Changing a helical minibinder against a Streptomyces kinase

The target is a serine/threonine protein kinase from Streptomyces, or possibly one domain of it.

Target sequence: MTTTRSGVRIDADSTTMNTAVPGPWALKRAVLHDELGGEPHFVRYAAADGTALRVICRAATDTGTALPANELATAFVRRATGQVLARPLRGPVVVLGAGRVGGLWRSGDLTDFHRALLYSLARERGCPGDWEVAL

Its site includes a loop (Gly23, Pro24), the helix that follows (Trp25, Ala26, Lys28, Arg29), and strands carrying His41 to Arg44, Arg54 and Leu104 to Ser107. The binder has 73 residues in three helices.

Starting binder: MSVEEMFEEANELGSLVMDQVEDPREYARIARRLVPLYDRMVRAARRGDREEVERAYREFMEYARRALRRALR

Predicted structure:
Amino acid sequence: MTTTRSGVRIDADSTTMNTAVPGPWALKRAVLHDELGGEPHFVRYAAADGTALRVICRAATDTGTALPANELATAFVRRATGQVLARPLRGPVVVLGAGRVGGLWRSGDLTDFHRALLYSLARERGCPGDWEVAL
Amino acid sequence: MSVEEMFEEANELGSLVMDQVEDPREYARIARRLVPLYDRMVRAARRGDREEVERAYREFMEYARRALRRALR
């Protein structure tokens, strides 16, 4: 029996789709490798209020070729967390929620608030995400 | 400890370690050690070699625990 965390994949062309990421390490790696097309790289961005996102993209050294900027994912992370991203996120991006449990960071489901924010940003940009469910 | 439990423990600790790491170089360094150890566990389990599963499991867990301690500093 495998637990999963619900999240969203944001592609560099600004399309979005719901995704489920397994909890167990080996399955998680395999699924993320397939979703991203390469070795995953994990980053956490935390907001001042303690909420956070787990952002997963391809490792920069994985391809040897520059991946296209992911404008939607970059805008989303900046808006959701207030963090300064000096460089844009690149390539496909998977986003999950993140929080502290017992003093340790743990990945979790992307919250409804963050989903709504992402879809609002996608709609503002006129991206394929216009098929997303309205708030 | 059963083989199933060893896999469960390895997967849980691996996932916990992954949740702490932010640096792609650190992630890659950890994966270069843990992935082959996990693959050894899988191959040994497929051939019914419980002793080898346990040896690879111990190596996996020791490295993962060290990686977790480093991440928590």
């Amino acid at each position: 029996m495998t637990t999963t965390r619900s999240g969203v994949r944001i592609d560099a062309d600004s399309t979005t789709m719901n995704t489920a990421v397994p909890g167990p390490w080996a399955l998680k790696r395999a699924v993320l490798h397939d979703e991203l097309g390469g070795e995953p790289h994990f980053v956490r961005y935390a907001a001042a209020d303690g909420t956070a996102l787990r952002v997963i993209c391809r490792a920069a050294t994985d391809t040897g070729t520059a991946l296209p900027a992911n404008e939607l994912a970059t805008a989303f992370v900046r808006r959701a967390t207030g963090q300064v991203l000096a460089r844009p996120l690149r390539g496909p991006v998977v986003v999950l929620g993140a929080g502290r449990v017992g003093g340790l960071w743990r990945s979790g489901d992307l919250t409804d608030f963050h989903r709504a924010l992402l879809y609002s940003l996608a709609r503002e940009r006129g991206c394929p995400g216009d098929w997303e469910v309205a708030l | 400890m059963s083989v199933e439990e060893m896999f469960e423990e390895a997967n849980e600790l691996g996932s916990l370690v992954m949740d702490q790491v932010e640096d792609p170089r650190e992630y890659a360094r950890i994966a270069r050690r843990l992935v082959p150890l996990y693959d050894r566990m899988v191959r040994a389990a497929r051939r019914g070699d419980r002793e080898e599963v346990e040896r690879a499991y111990r190596e996996f867990m020791e490295y993962a625990r060290r990686a977790l301690r480093r991440a928590l500093r």

All structures and binding effects described here are computed, and none has been measured. Each candidate is made from and compared with the reference, the best design so far, which is initially the starting binder.

1. Glu22 to Leu together with Leu72 to Phe is predicted to weaken binding. In the binder's loop, Leu22 still touches target Arg44 but cannot keep glutamate's salt bridge. On the third helix, Phe72 meets target Leu104 as leucine did. The lost charge pair is a plausible cause, though the changes are not separated.

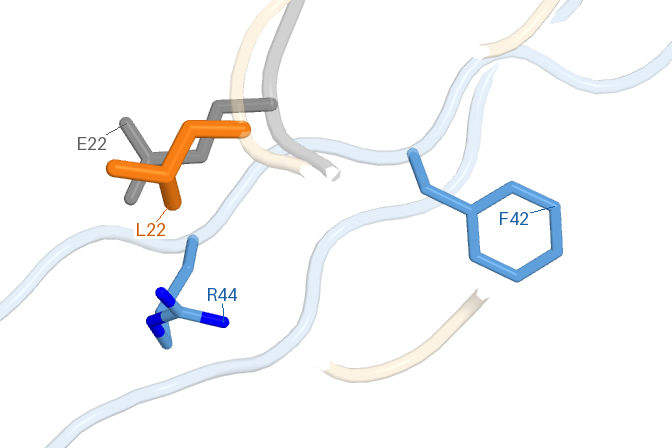
Glu22 to Leu near target Phe42 and Arg44, with the old side chain gray, the new one orange and target residues blue. These views use one predicted model apiece and draw its polar contacts as dashes; the discussion ignores those that don't recur across predictions.

2. Met18 to Ala with Glu22 to Asp is predicted to strengthen binding, making this the reference. Ala18, on the first helix, keeps a backbone hydrogen bond to target Arg54. The shorter Asp22 moves its salt bridge from target Arg44 to Arg54 and hydrogen bonds to the Arg44 backbone. Either change could supply the gain.

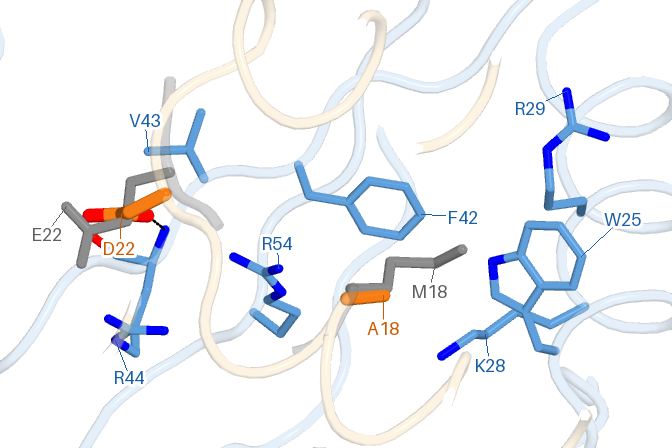
Glu22 to Asp and Met18 to Ala, with target Lys28, Phe42, Arg44 and Arg54.

3. Ala18 to Ser and Gln20 to Asn together are predicted to strengthen binding, and both carry forward. Ser18 adds a hydrogen bond to target Lys28 and contact with Phe42. Asn20 gives up target Leu104 but still bonds to the Trp105 backbone. Binder Asp22 now pairs with both Arg44 and Arg54. The new hydroxyl may help, although its effect is not isolated.

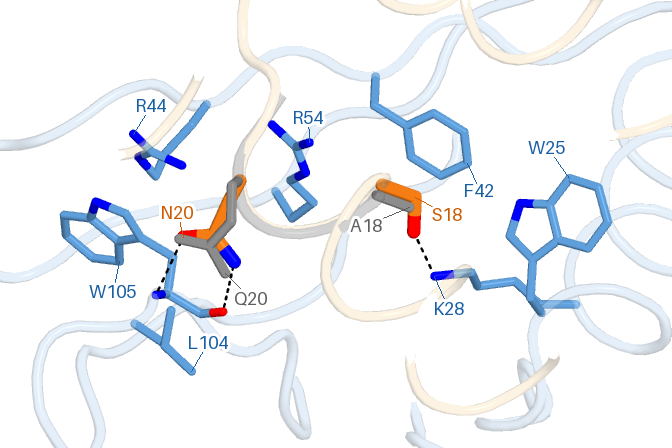
Gln20 to Asn and Ala18 to Ser, with target Lys28, Phe42, Leu104 and Trp105.

4. With Ser15 to His and Asp19 to Pro, binding is predicted to weaken greatly. In the reference, Ser15 bonds to the backbone of target Gly23 and Trp25, while Asp19 forms salt bridges with target Lys28 and Arg106 and hydrogen bonds to Ser107. The candidate has no reliable placement, so its contacts cannot be read. Proline lacks a backbone NH and may disturb the first helix.

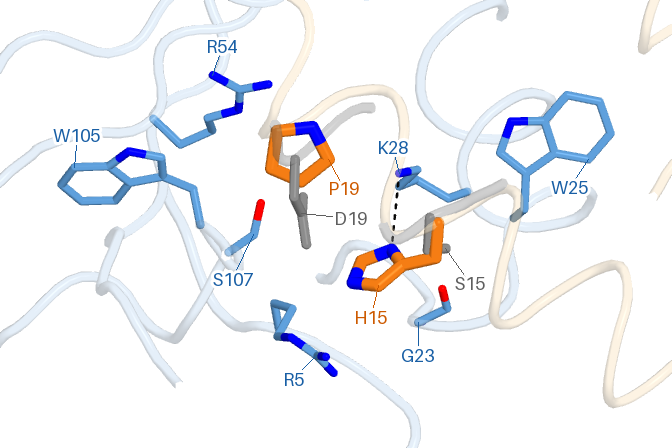
Asp19 to Pro and Ser15 to His, with target Gly23, Trp25, Lys28 and Ser107.

5. Ser15 to Asn leaves predicted binding about the same, and is not kept. Asn15 still bonds to the backbone of target Gly23, rests against Trp25 instead of bonding to it, and reaches Lys28. Binder Asp19 loses its salt bridge to that lysine, so gains and losses may cancel.

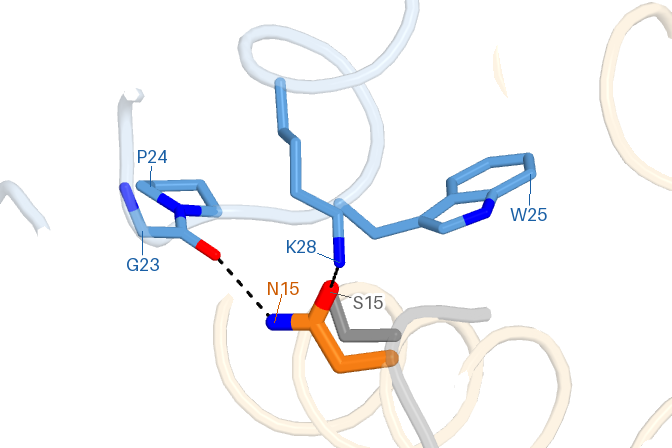
Ser15 to Asn beside target Gly23, Trp25 and Lys28.

6. Asp19 to Lys with Phe60 to Val is predicted to weaken binding sharply. Lys19 forfeits the salt bridges and the bonds to target Ser107, and brings a positive charge close to target Lys28. On the third helix, Val60 loses phenylalanine's steady contact with target Trp25. Both repulsion and lost packing could contribute.

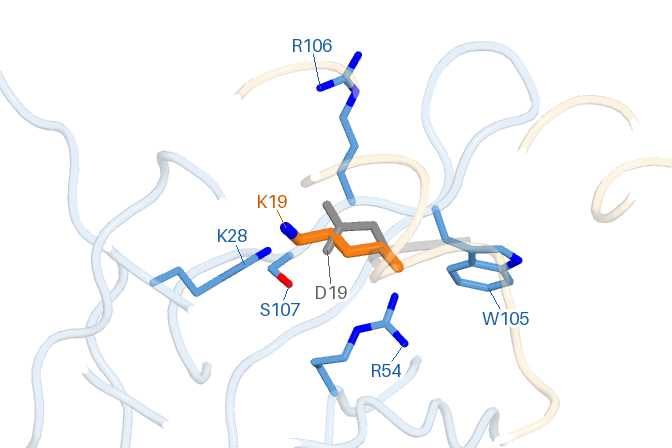
Asp19 to Lys among target Lys28, Arg54, Arg106 and Ser107.

7. Ser15 to Tyr is predicted to weaken binding. The ring touches target Arg5, Val21, Trp25 and Lys28, and a bond to the Pro22 backbone replaces serine's bonds. However, binder Asn11 loses its hydrogen bond to the backbone of target Ala26. The extra bulk may unsettle neighboring interactions worth more than the added surface.

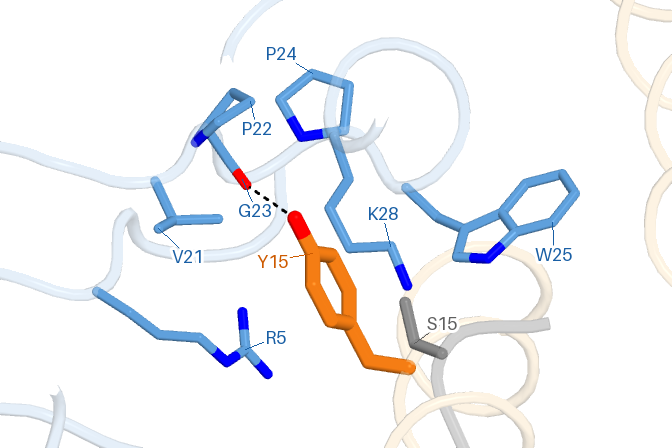
Ser15 to Tyr with target Arg5, Val21, Pro22, Trp25 and Lys28.

8. For Gly14 to Leu with Asp19 to Glu, the prediction is much weaker binding. Leu14 presses against target Trp25, which glycine only grazed. Glu19 keeps both salt bridges but loses the bond to the backbone of target Ser107. Crowding at the tryptophan or the longer acid may be responsible, and retaining the charge does not protect this pair.

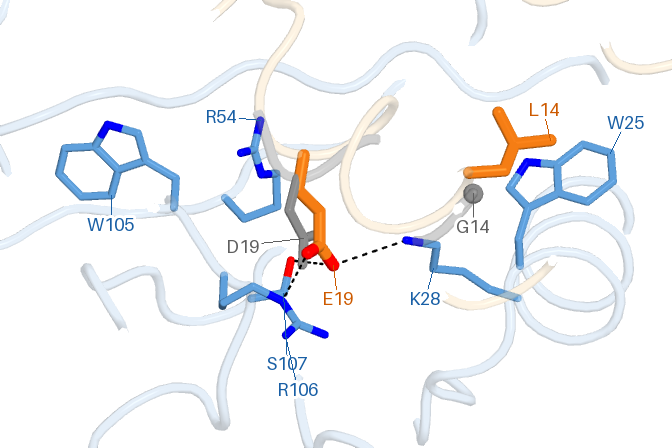
Asp19 to Glu and Gly14 to Leu, with target Trp25, Lys28, Arg106 and Ser107.

9. Asp19 to Ala plus Val35 to Pro is predicted to weaken binding. Ala19 retains only its backbone hydrogen bond to target Arg44. Pro35 still touches target Trp25 but loses Arg29, and may strain the binder's second helix. The missing polar network and the proline cannot be weighed separately.

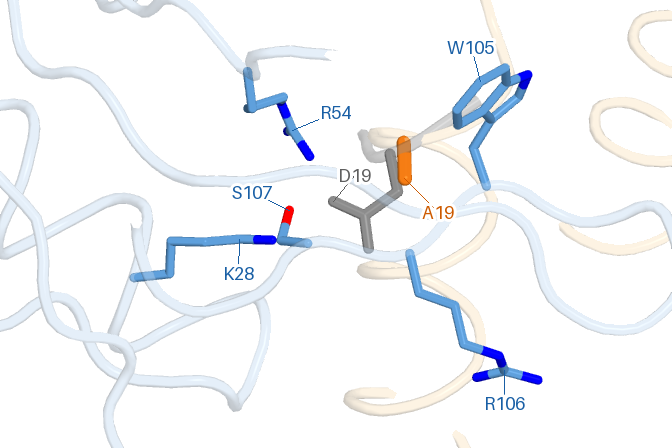
Asp19 to Ala facing target Lys28, Arg106 and Ser107.

10. Asp19 to Gln with Ala31 to Arg makes little difference to predicted binding, so the reference stands. Gln19 loses the salt bridges yet bonds to both the side chain and backbone of target Ser107. On the second helix, Arg31 forms a salt bridge with target Glu39, which alanine scarcely reached. Those hydrogen bonds may matter more than the charge at 19, or Arg31 may offset a loss.

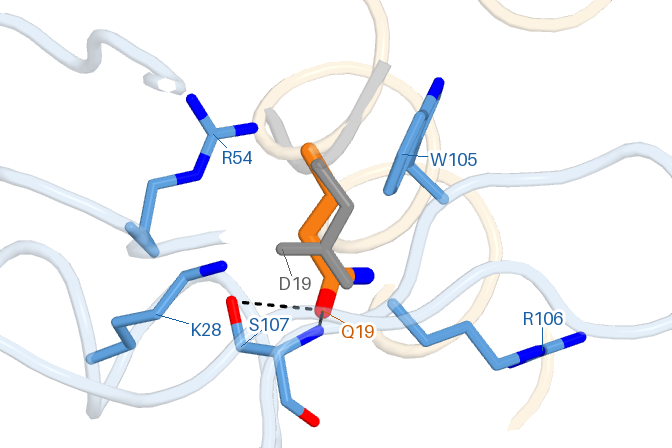
Asp19 to Gln near target Lys28, Arg54, Arg106 and Ser107.

11. Asn11 to Leu and Leu34 to Ile are together predicted to weaken binding severely. From the first helix, Asn11 hydrogen bonds to the backbone of target Trp25 and Ala26, whereas Leu11 merely lies against them. Ile34 keeps leucine's contact with target Trp25. Suspicion falls on position 11, since exposed backbone at the start of a helix needs polar partners.

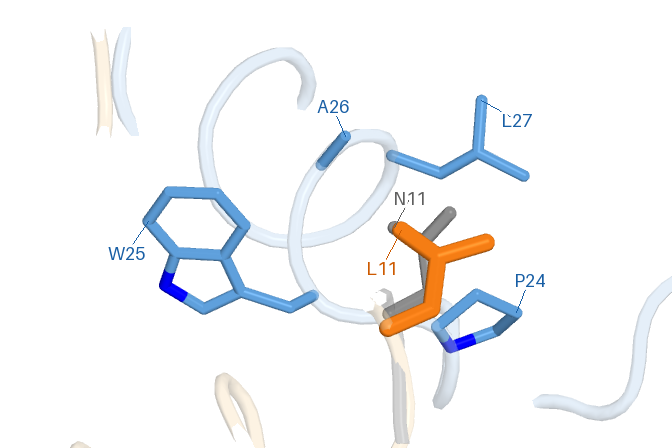
Asn11 to Leu beside target Pro24, Trp25 and Ala26.

12. Phe60 to Arg with Leu72 to Glu is predicted to weaken binding considerably. The new residues still touch target Trp25 and Leu104 respectively, so the contacts alone do not explain the drop. Charged groups are probably costly against these hydrophobic side chains, and may also disturb the binder's own packing.

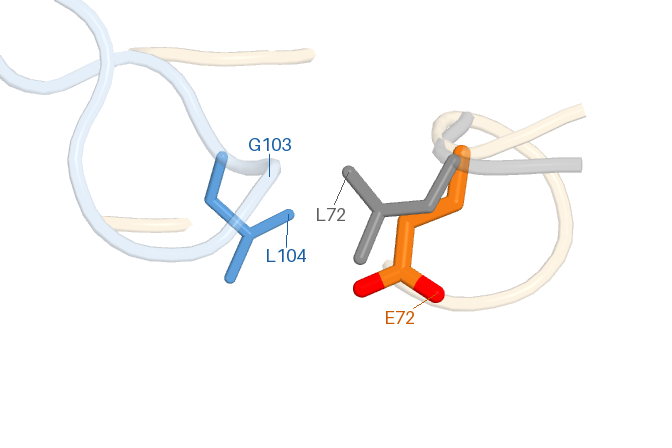
Leu72 to Glu next to target Gly103 and Leu104.

13. Pairing Asn11 to Leu with Leu16 to Phe is predicted to weaken binding greatly. Phe16 meets target Leu104 and Arg106 as leucine did. Leu11 keeps a backbone-to-backbone bond with target Trp25 this time, but the bonds made by the asparagine side chain are gone. That loss, shared with candidate 11, is the likelier cause.

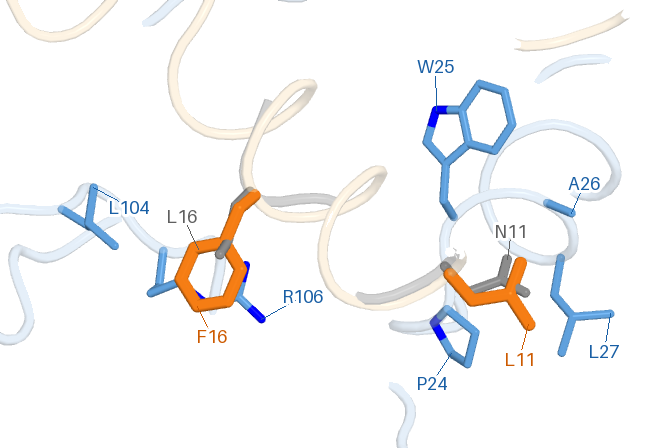
Asn11 to Leu and Leu16 to Phe, with target Trp25, Ala26, Leu104 and Arg106.

14. Asn11 to Ile, on its own, is predicted to weaken binding drastically. Ile11 touches only target Pro24 and makes no hydrogen bonds to Trp25 or Ala26. This isolates the position and supports the inference that a similarly sized hydrophobic group cannot replace the amide.

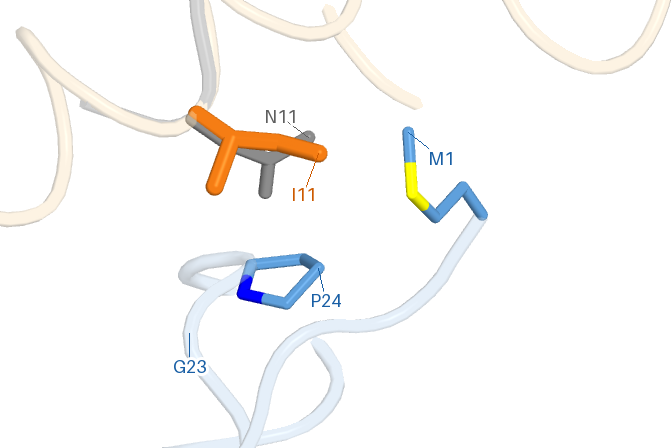
Asn11 to Ile near target Gly23 and Pro24, with the old binder laid onto the new pose.

15. Binding is predicted to weaken with Asn20 to Gln and Asp22 to Ile. Gln20 keeps the bond to the backbone of target Trp105 and regains Leu104. Ile22 touches target Arg44 but loses the salt bridges to it and Arg54. As in candidate 1, a hydrophobic residue seems poorly matched to the arginines, though the change at 20 may contribute.

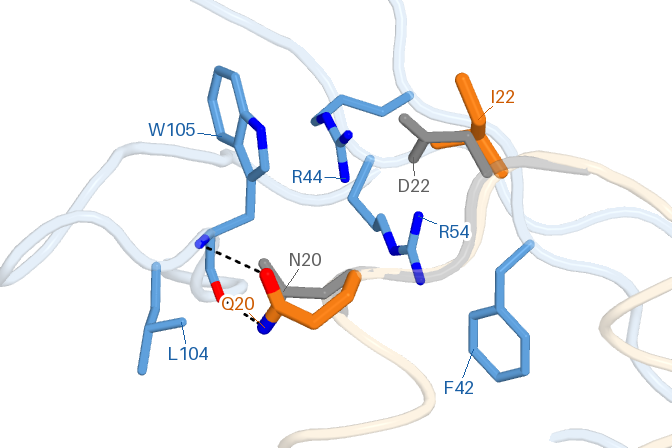
Asp22 to Ile and Asn20 to Gln, with target Arg44, Arg54, Leu104 and Trp105.

16. Asp19 to Leu with Pro24 to Tyr is predicted to weaken binding substantially. Leu19 lies against target Arg54, Trp105 and Arg106 without salt bridges or bonds to Ser107. Binder Tyr24, on the second helix, keeps target His41 and adds Ala59. Covering polar groups without satisfying them is a likely cost, although the tyrosine is not tested alone.

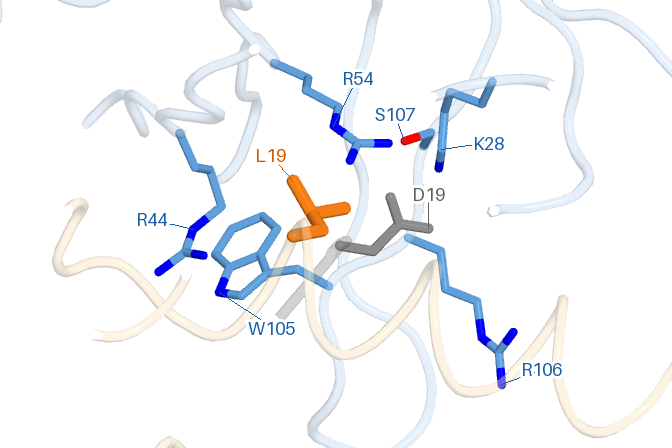
Asp19 to Leu among target Arg54, Trp105, Arg106 and Ser107.

17. Tyr38 to Lys is predicted to weaken binding by a large margin. From the second helix, tyrosine covers target Trp25 and Ala26, while lysine touches only Ala26. With no other change involved, the lost aromatic packing against the tryptophan is the likely reason.

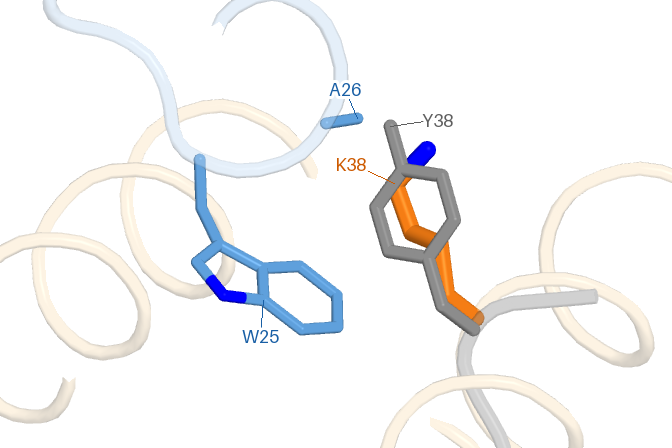
Tyr38 to Lys beside target Trp25 and Ala26.

18. Ser18 to Glu is predicted to strengthen binding, and the candidate becomes the reference. Glu18 replaces serine's hydrogen bond to target Lys28 with a salt bridge, keeps Phe42 and the backbone bond to Arg54, and adds contact with Trp25. Binder Asp19 gains a salt bridge to target Arg54, while Ser15 loses its bonds to the target backbone. A long acid appears to suit this mix of aromatic and positive neighbors.

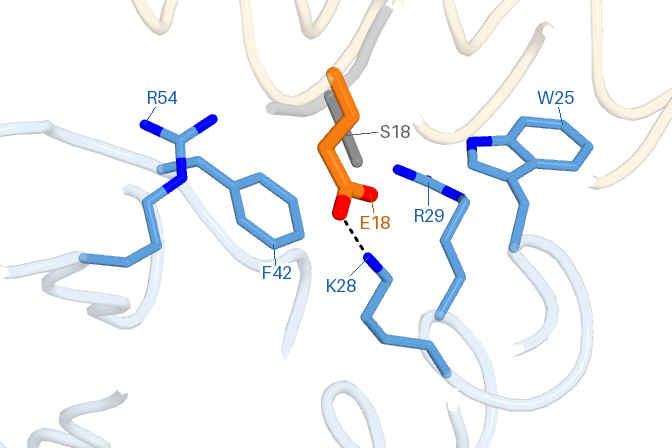
Ser18 to Glu among target Trp25, Lys28, Phe42 and Arg54.

19. Asp22 to Asn leaves predicted binding essentially unchanged, and the aspartate stays. Asn22 trades the salt bridge with target Arg44 for a hydrogen bond to its backbone and close contact. Set beside the leucine and isoleucine candidates, this suggests that polarity matters more here than charge.

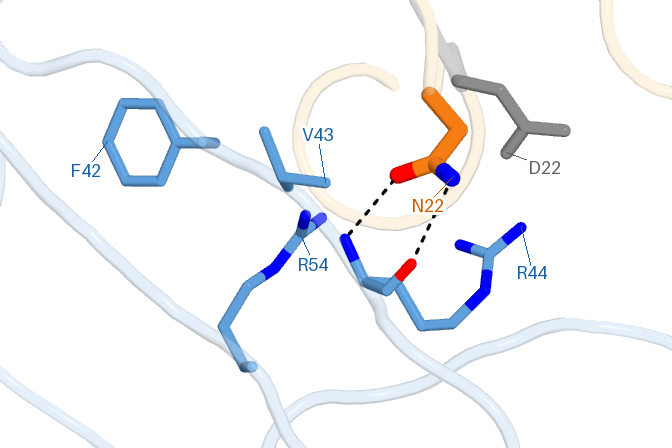
Asp22 to Asn near target Phe42, Val43, Arg44 and Arg54.

The best design overall is candidate 18, which differs from the start by Met18 to Glu, Gln20 to Asn and Glu22 to Asp. It is predicted to bind much more strongly than the starting binder, with a confidently modelled interface.

Final binder: MSVEEMFEEANELGSLVEDNVDDPREYARIARRLVPLYDRMVRAARRGDREEVERAYREFMEYARRALRRALR

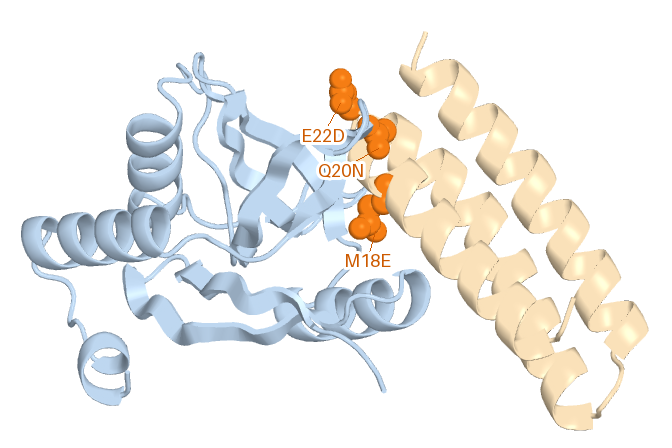
The final complex, with the target pale blue, the binder pale orange and side chains that differ from the start as orange spheres.

The predictions favor a binder that surrounds target Trp25 with hydrophobic side chains while satisfying the backbone beside it. Single changes give the clearest support to binder Asn11, which bonds to the backbone of target Trp25 and Ala26, and to the ring of binder Tyr38. Binder Leu34, Val35 and Phe60 also enclose the tryptophan, and Leu16 and Leu72 cover target Leu104, though their evidence comes only from paired changes.

Toward the target's positive residues, the predictions favor acidic or polar partners. Binder Glu18 pairs with target Lys28, and Asp19 engages target Arg54, Arg106 and Ser107. Glutamine at 19 is tolerated alongside Arg31. Binder position 22 accepts Asp or Asn against target Arg44, Asn20 bonds to the backbone of target Trp105, and position 15 accepts Ser or Asn.

They disfavor aliphatic residues at binder position 11, tyrosine at 15 and lysine at 38. Less certainly, because the changes came in pairs, they argue against hydrophobic residues at 19 or 22, lysine at 19, bulk at 14, charges at 60 and 72, and prolines within the helices.